# Substitutions in a nanobody designed against a PilZ domain-containing protein

The target is a PilZ domain-containing protein from Bradyrhizobium.

Target sequence: MEQKGSHSTRIPKSGSISFGHSKADCLIRSISAYGAALDIVGDGKIPDDFALTVIPDGDLRRCAVVWRKDKRIAVAFY

Starting nanobody, numbered sequentially along the chain: EVQLVESGGGLVQAGGSLRLSCVASGISISGDILAWYRQPPGNERDWVATIDDDDTRYADSVKGRFTVSRDNAKNTLYLQMNSLEPEDTATYYCWDIDNNIWGQGTLVTVSS

Backbone model:
């Protein structure tokens, strides 16, 4: 198995995904001004468009899903 | 040092083709979600394509013309750009989403 050179020393931040009247929890593996990688908590289905709030202090960010597999989702912010 | 380095940009006529490369050093990109973004002159950085293993996705504006691929043995991400249009003029960036590392960009200019 190839070794990844990750140097993250931070505990992943939590996020809240909102779509319609529904919410889902996620862990934010990475985030930039342009997009994020998320791990979905729980078994709910997540649509291709949603709002993300970075807990505890983030604003709502509009997200378009640009890739998904199982509970891993990558999004672009627009 | 961990870095991604894009190359392959340049000046090309409309209708032409270019292949961009993004070579990673200091990390392995195997198993990572990787993306191409572009920043047209005077505009914000826009998503182009994403790849994980064999799964790919494309922005509507490039679908059918651009192909993202990877060679894990060479630690390299590629973007094959065909049927280029002047609107494809931009600085192209690669992004390792999992490690949150960006390249410095390579400029593509498509002339009429």
């Amino acid at each position: 198995m190839e070794q990844k050179g990750s140097h993250s020393t931070r505990i992943p931040k939590s996020g809240s995904i909102s779509f319609g009247h529904s919410k889902a929890d996620c862990l934010i593996r990475s985030i930039s001004a342009y997009g994020a990688a998320l791990d979905i908590v729980g078994d709910g289905k997540i649509p291709d468009d949603f709002a993300l709030t970075v807990i505890p202090d983030g604003d709502l960010r509009r997200c378009a899903v640009v890739w998904r597999k199982d509970k891993r989702i990558a999004v672009a912010f627009y | 040092e961990v870095q991604l380095v894009e190359s392959g940009g340049g000046l090309v006529q409309a209708g032409g083709s270019l292949r961009l490369s993004c070579v990673a050093s200091g990390i392995s990109i195997s198993g990572d979600i990787l993306a191409w973004y572009r920043q047209p002159p005077g505009n914000e950085r826009d998503w182009v394509a994403t790849i994980d293993d064999d799964d790919t996705r494309y922005a509507d504006s490039v679908k059918g013309r651009f192909t993202v691929s990877r060679d894990n043995a060479k630690n390299t991400l590629y973007l094959q750009m065909n049927s280029l249009e002047p609107e494809d003029t931009a600085t192209y960036y690669c992004w390792d989403i999992d490690n949150n590392i960006w390249g410095q960009g390579t400029l593509v200019t498509v002339s009429s």

All structures and outcomes here are computed predictions, assessed at the binding interface, and none is measured.

## 1. D55V

The CDR2 substitution D55V comes out behind the starting design in the prediction. Binder D55 only grazes target W67, yet with valine there the complex cannot be modelled with confidence. So faint a contact does not explain the setback, and the starting design remains the current lead.

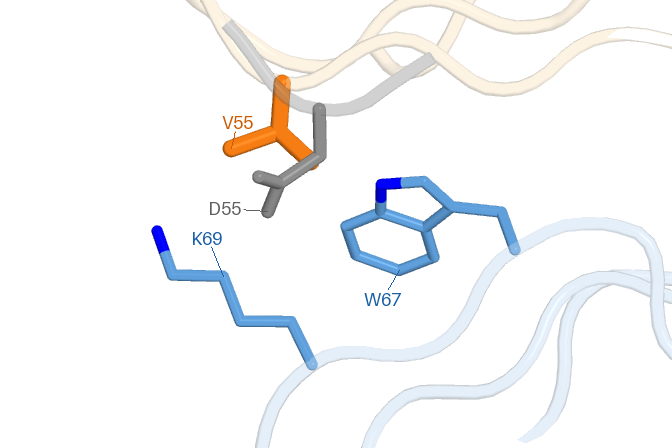
D55V with target W67 and K69, showing the old side chain in gray, the new one in orange and target residues in blue. Throughout, dashed lines are the polar contacts of just the one model drawn; only those that persist from model to model count as bonds in the text.

## 2. I33L

With I33L in CDR1, the mutant comes out ahead and becomes the current lead. Isoleucine lies against target W67 and R72, whereas leucine keeps only the W67 contact. The two are equally large and both hydrophobic, so the gain may reflect shape: leucine branches farther from the backbone and may fit more easily beside the indole ring.

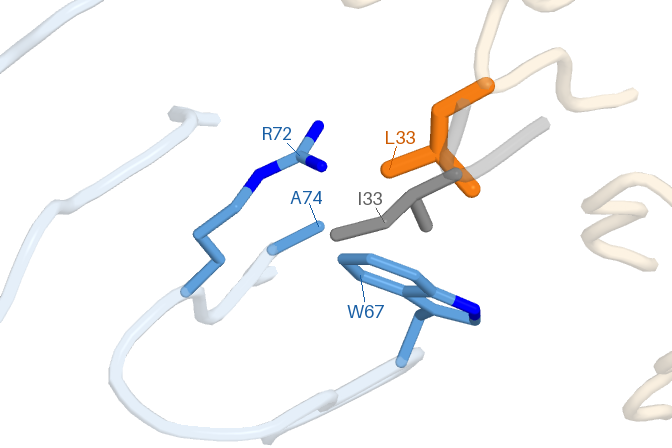
Binder I33L with target W67, R72 and A74.

## 3. N99Q

N99Q, in CDR3, puts the mutant ahead in the prediction and is carried forward with I33L. It lengthens the side chain by one methylene while keeping the amide. Neither residue makes a consistent contact with the target, so the contacts leave this improvement unexplained.

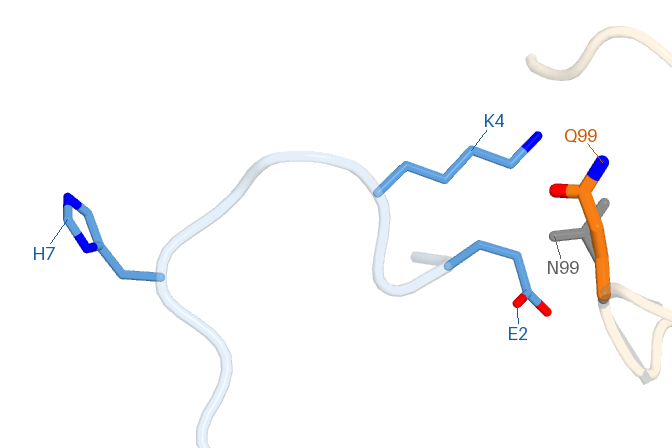
Binder N99Q with target E2, K4 and H7.

## 4. T50I

The CDR2 mutant T50I falls behind the current lead and is dropped. Threonine rests against target W67. Isoleucine touches both W67 and V66 of the target, and binder W47 gains a contact with target A76. The added hydrophobic contact brings no benefit, which suggests that this position suits a smaller or more polar side chain.

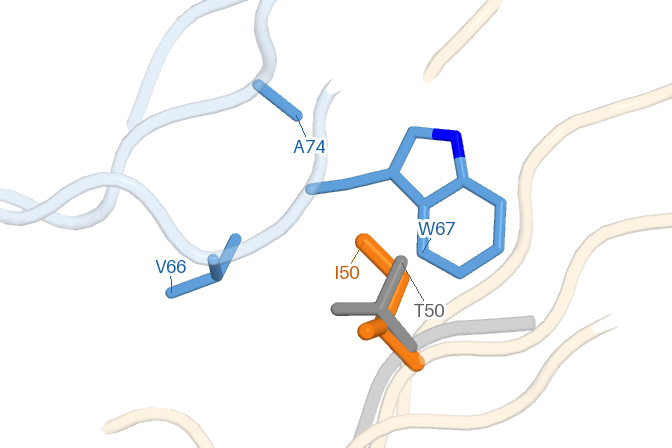
Binder T50I with target V66, W67 and A74.

## 5. R57Y

R57Y, also in CDR2, comes out far behind, so arginine stays. Binder R57 lies against target V66, while tyrosine meets target W67 instead. A rigid ring may be unable to follow this surface as the long, flexible arginine does.

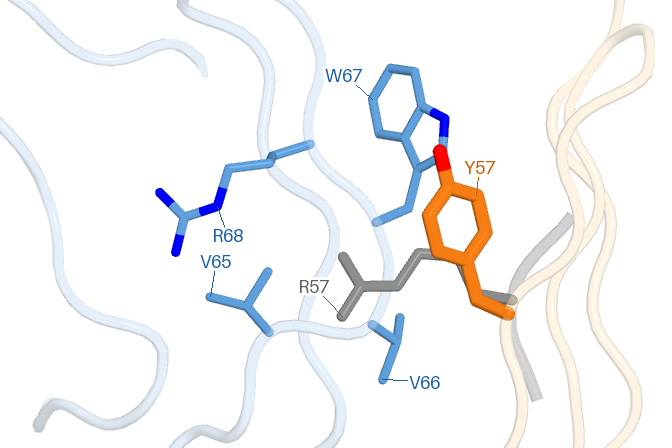
Binder R57Y with target V65, V66, W67 and R68.

## 6. D52H

For D52H in CDR2, the prediction places the mutant far ahead, and the current lead becomes I33L/D52H/N99Q. Aspartate touches target W67, hydrogen bonds to it and forms a salt bridge with target K69. Histidine retains only the packing against W67. Elsewhere, binder D55 gains a hydrogen bond to target W67, and binder W95 gains contact with target S32.

Giving up a salt bridge is therefore not always a loss. One possibility is that a carboxylate is costly to strip of water here, and that removing it also frees target W67 to pair with binder D55.

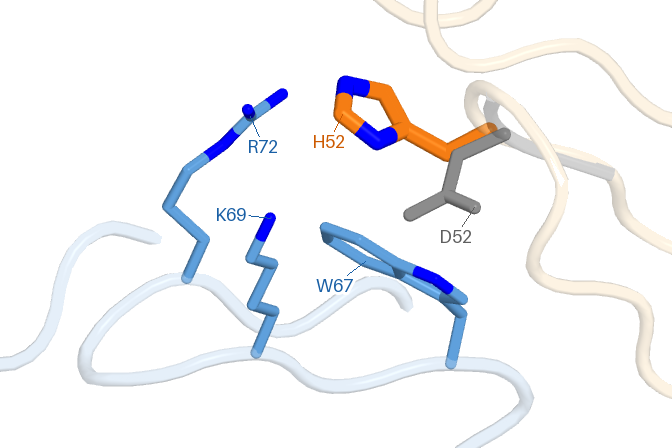
Binder D52H with target W67, K69 and R72.

## 7. W95L

The CDR3 substitution W95L leaves the mutant far behind the current lead and is not kept. Tryptophan covers target S32 and G35, whereas leucine has no stable target contact. Binder Y37 also loses its hydrogen bond to the backbone of target Y34, and binder W102 parts from target S32. A new hydrogen bond from binder T50 to the backbone of target V66 does not compensate. Because serine and glycine project so little, a broad ring is probably needed to reach them.

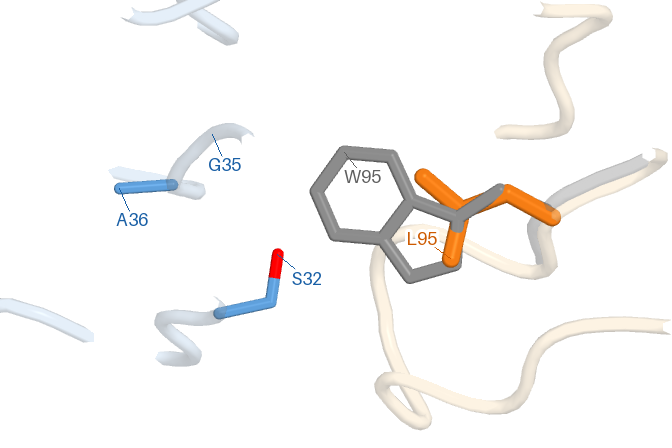
Binder W95L with target S32, G35 and A36.

## 8. T50W

With T50W in CDR2, the design comes out far behind, and threonine is retained. Threonine sits against target W67, but the tryptophan mutant yields no reliable placement on the target. Together with T50I, this suggests limited room, with a penalty that grows with side-chain size.

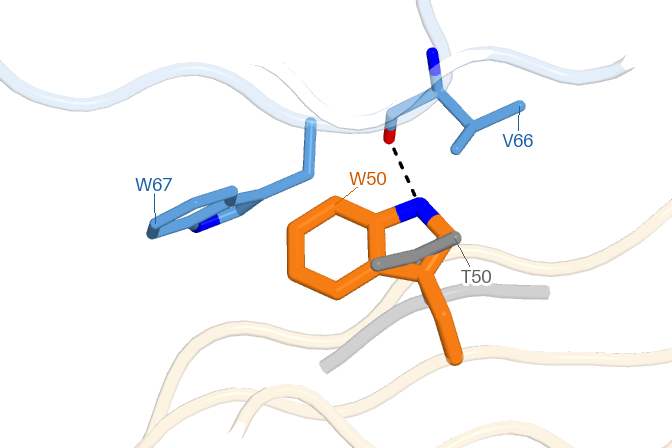
Binder T50W with target V66 and W67.

## 9. S28T

S28T in CDR1 comes out about level with the current lead and is not carried forward. Neither serine nor threonine keeps a contact with the target, consistent with an extra methyl group mattering little outside the interface.

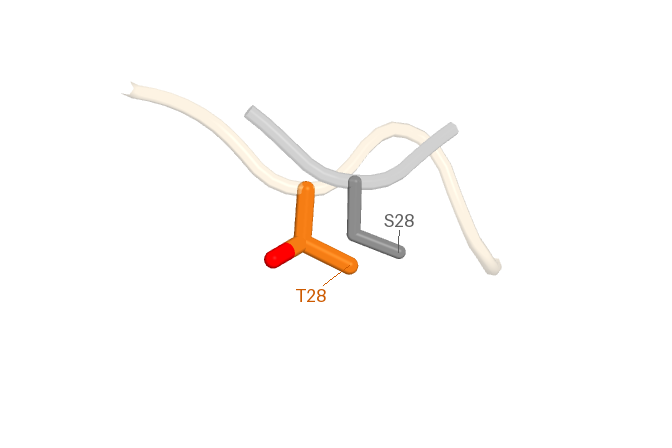
Binder S28T, with no target residue near enough to be drawn.

## 10. I97F

The CDR3 mutant I97F ends up far behind in the prediction and is discarded. Both residues make a backbone hydrogen bond to target S30 and touch target A37. Phenylalanine also reaches target A36 and A74, but binder R57 now sits close to target R68, bringing positive charges together. The larger ring may shift the binder enough that strain and repulsion outweigh the added packing.

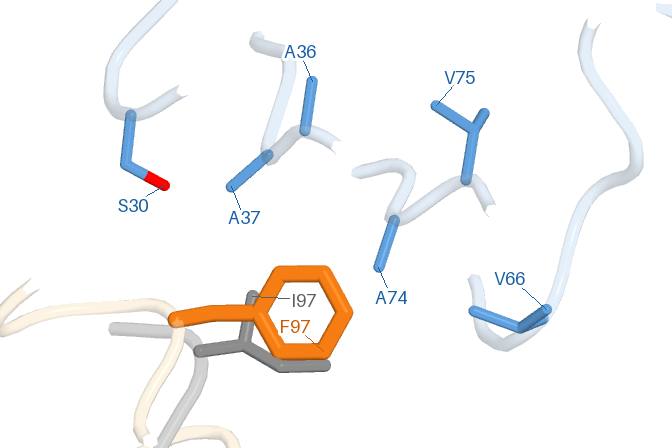
Binder I97F with target S30, A36, A37, V66, A74 and V75.

## 11. D98N

D98N, in CDR3, comes out far behind, leaving the current lead unchanged. Aspartate forms a salt bridge with target R72, which asparagine only brushes. Since the two side chains are nearly the same size and shape, the negative charge is the likely contribution.

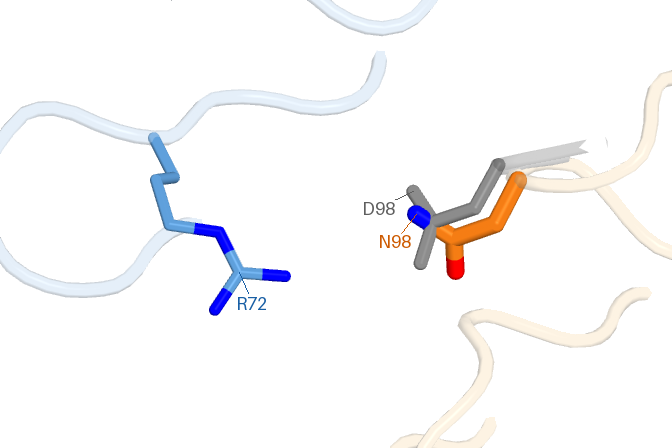
Binder D98N with target R72.

## 12. N100K

The CDR3 substitution N100K puts the design far behind and is set aside. Asparagine rests against target S30 and hydrogen bonds to the backbone of target I31. With lysine, the predicted binding arrangement is uncertain. A short, neutral amide can pair closely with a strand backbone, a geometry that a long, charged side chain probably cannot reproduce.

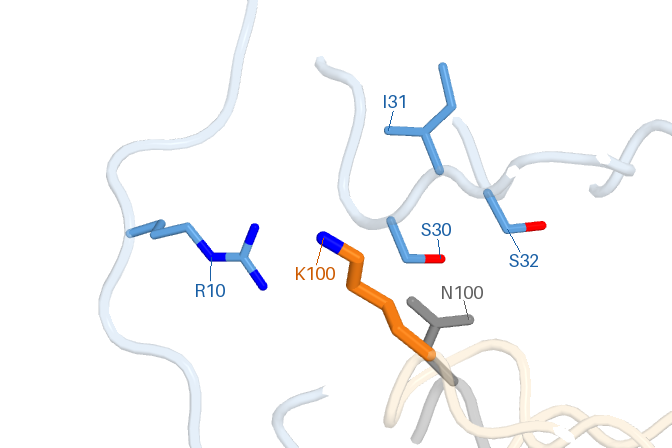
Binder N100K with target R10, S30, I31 and S32.

## 13. N100R

With N100R, the mutant also comes out far behind, so asparagine stays. No dependable model of the complex emerges to show whether the contacts with target S30 and I31 survive. Arginine is a good hydrogen-bond donor, so its length or positive charge, both shared with lysine, is the likelier problem.

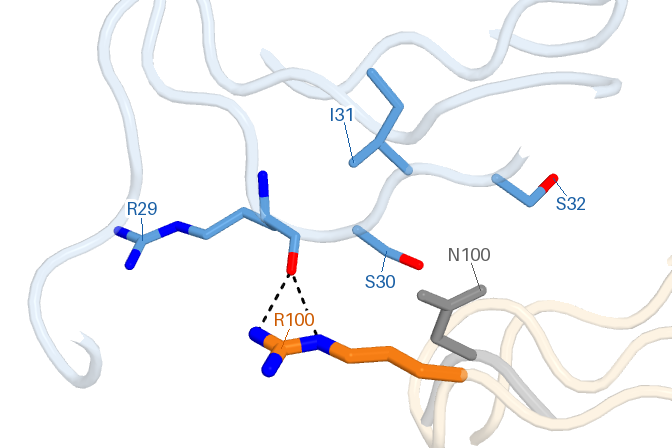
Binder N100R with target R29, S30, I31 and S32.

## 14. H52G

The CDR2 mutant H52G is roughly even with the current lead in the prediction, and histidine is kept. Histidine lies against target W67, while glycine scarcely reaches it. That the ring is dispensable suggests that the gain from D52H comes mainly from removing aspartate.

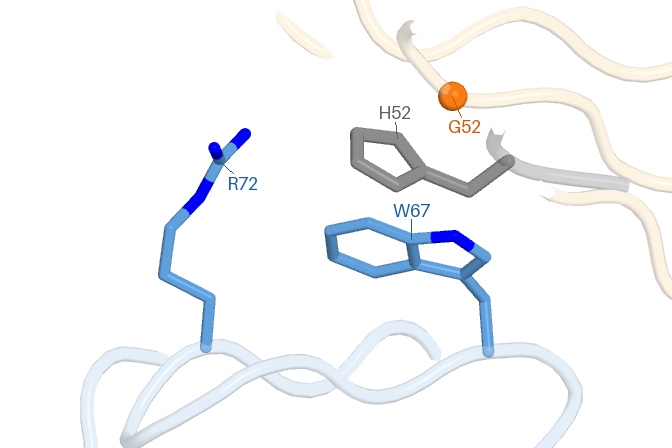
Binder H52G with target W67 and R72.

## 15. L33W

L33W in CDR1 falls far behind the current lead and is not adopted. Leucine at this stage fits against target W67 and A74, whereas the tryptophan mutant cannot be positioned with confidence. The space beside target W67 appears to accept a medium aliphatic side chain but not a bulky ring.

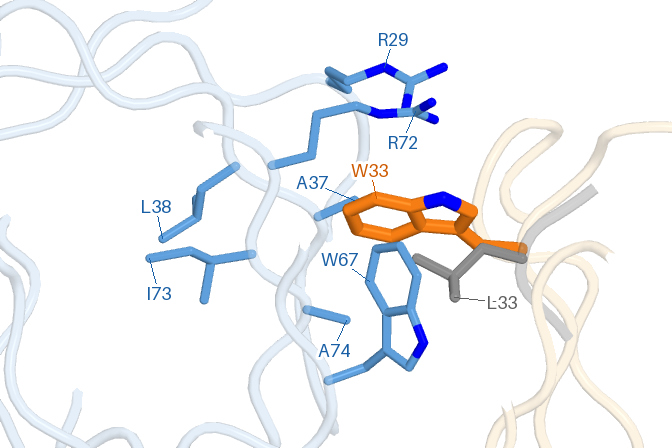
Binder L33W with target R29, A37, L38, W67, R72, I73 and A74.

## 16. W95S

The CDR3 substitution W95S comes out far behind, and tryptophan remains. Serine loses the contacts with target S32 and G35, and binder N100 shifts its packing from target S30 to S32. Both hydrophobic leucine and polar serine fare badly here, pointing to the size and flat shape of the indole as what matters.

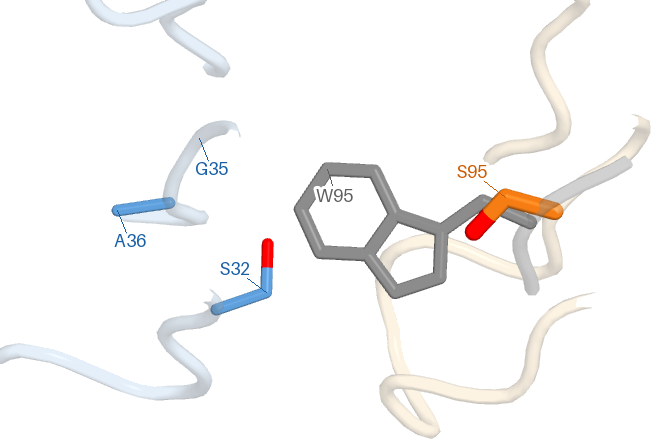
Binder W95S with target S32, G35 and A36.

## Final design

The best design overall is I33L/D52H/N99Q, which comes out far ahead of the starting nanobody and has a confidently predicted interface.

Final sequence: EVQLVESGGGLVQAGGSLRLSCVASGISISGDLLAWYRQPPGNERDWVATIHDDDTRYADSVKGRFTVSRDNAKNTLYLQMNSLEPEDTATYYCWDIDQNIWGQGTLVTVSS

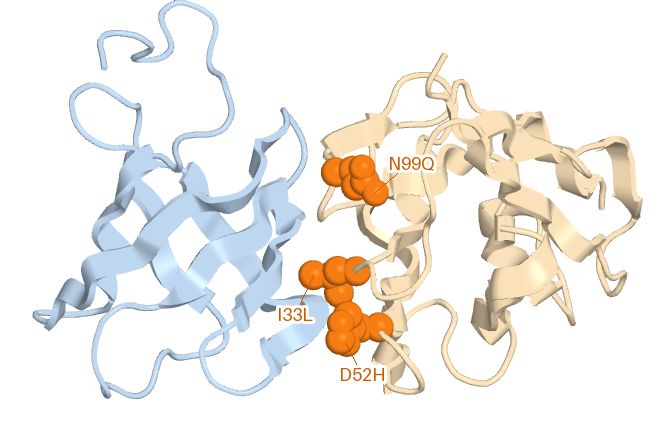
The whole final complex, with the target in pale blue, the binder in pale orange and side chains that differ from the start as orange spheres.

## What this target wants from a binder

The predictions favor a binder that covers the target's strands around S30–A37 and V66–A76, along with its loop residue Y34. In CDR3, they favor tryptophan at 95 over target S32 and G35, and isoleucine at 97 against target A37, with its backbone bonded to target S30. They also favor a negative charge at binder position 98 facing target R72, and a short amide at 100 for the backbone of target I31. Binder framework residues Y37, R45 and W102 surround target Y34, and binder W47 meets target V66 and A76, although no mutant tests these positions.

Around target W67 and V66, the preferred binder residues are leucine at 33, a small threonine at 50, aspartate at 55 and a flexible arginine at 57. Position 52 does well with histidine or glycine. Glutamine is favored at 99 without a contact to explain it.

The predictions disfavor aspartate at binder position 52, valine at 55, tyrosine at 57, added bulk at 33, 50 or 97, a smaller residue at 95, loss of the charge at 98, and long positive side chains at 100. On this surface, fit appears to count for more than added contact.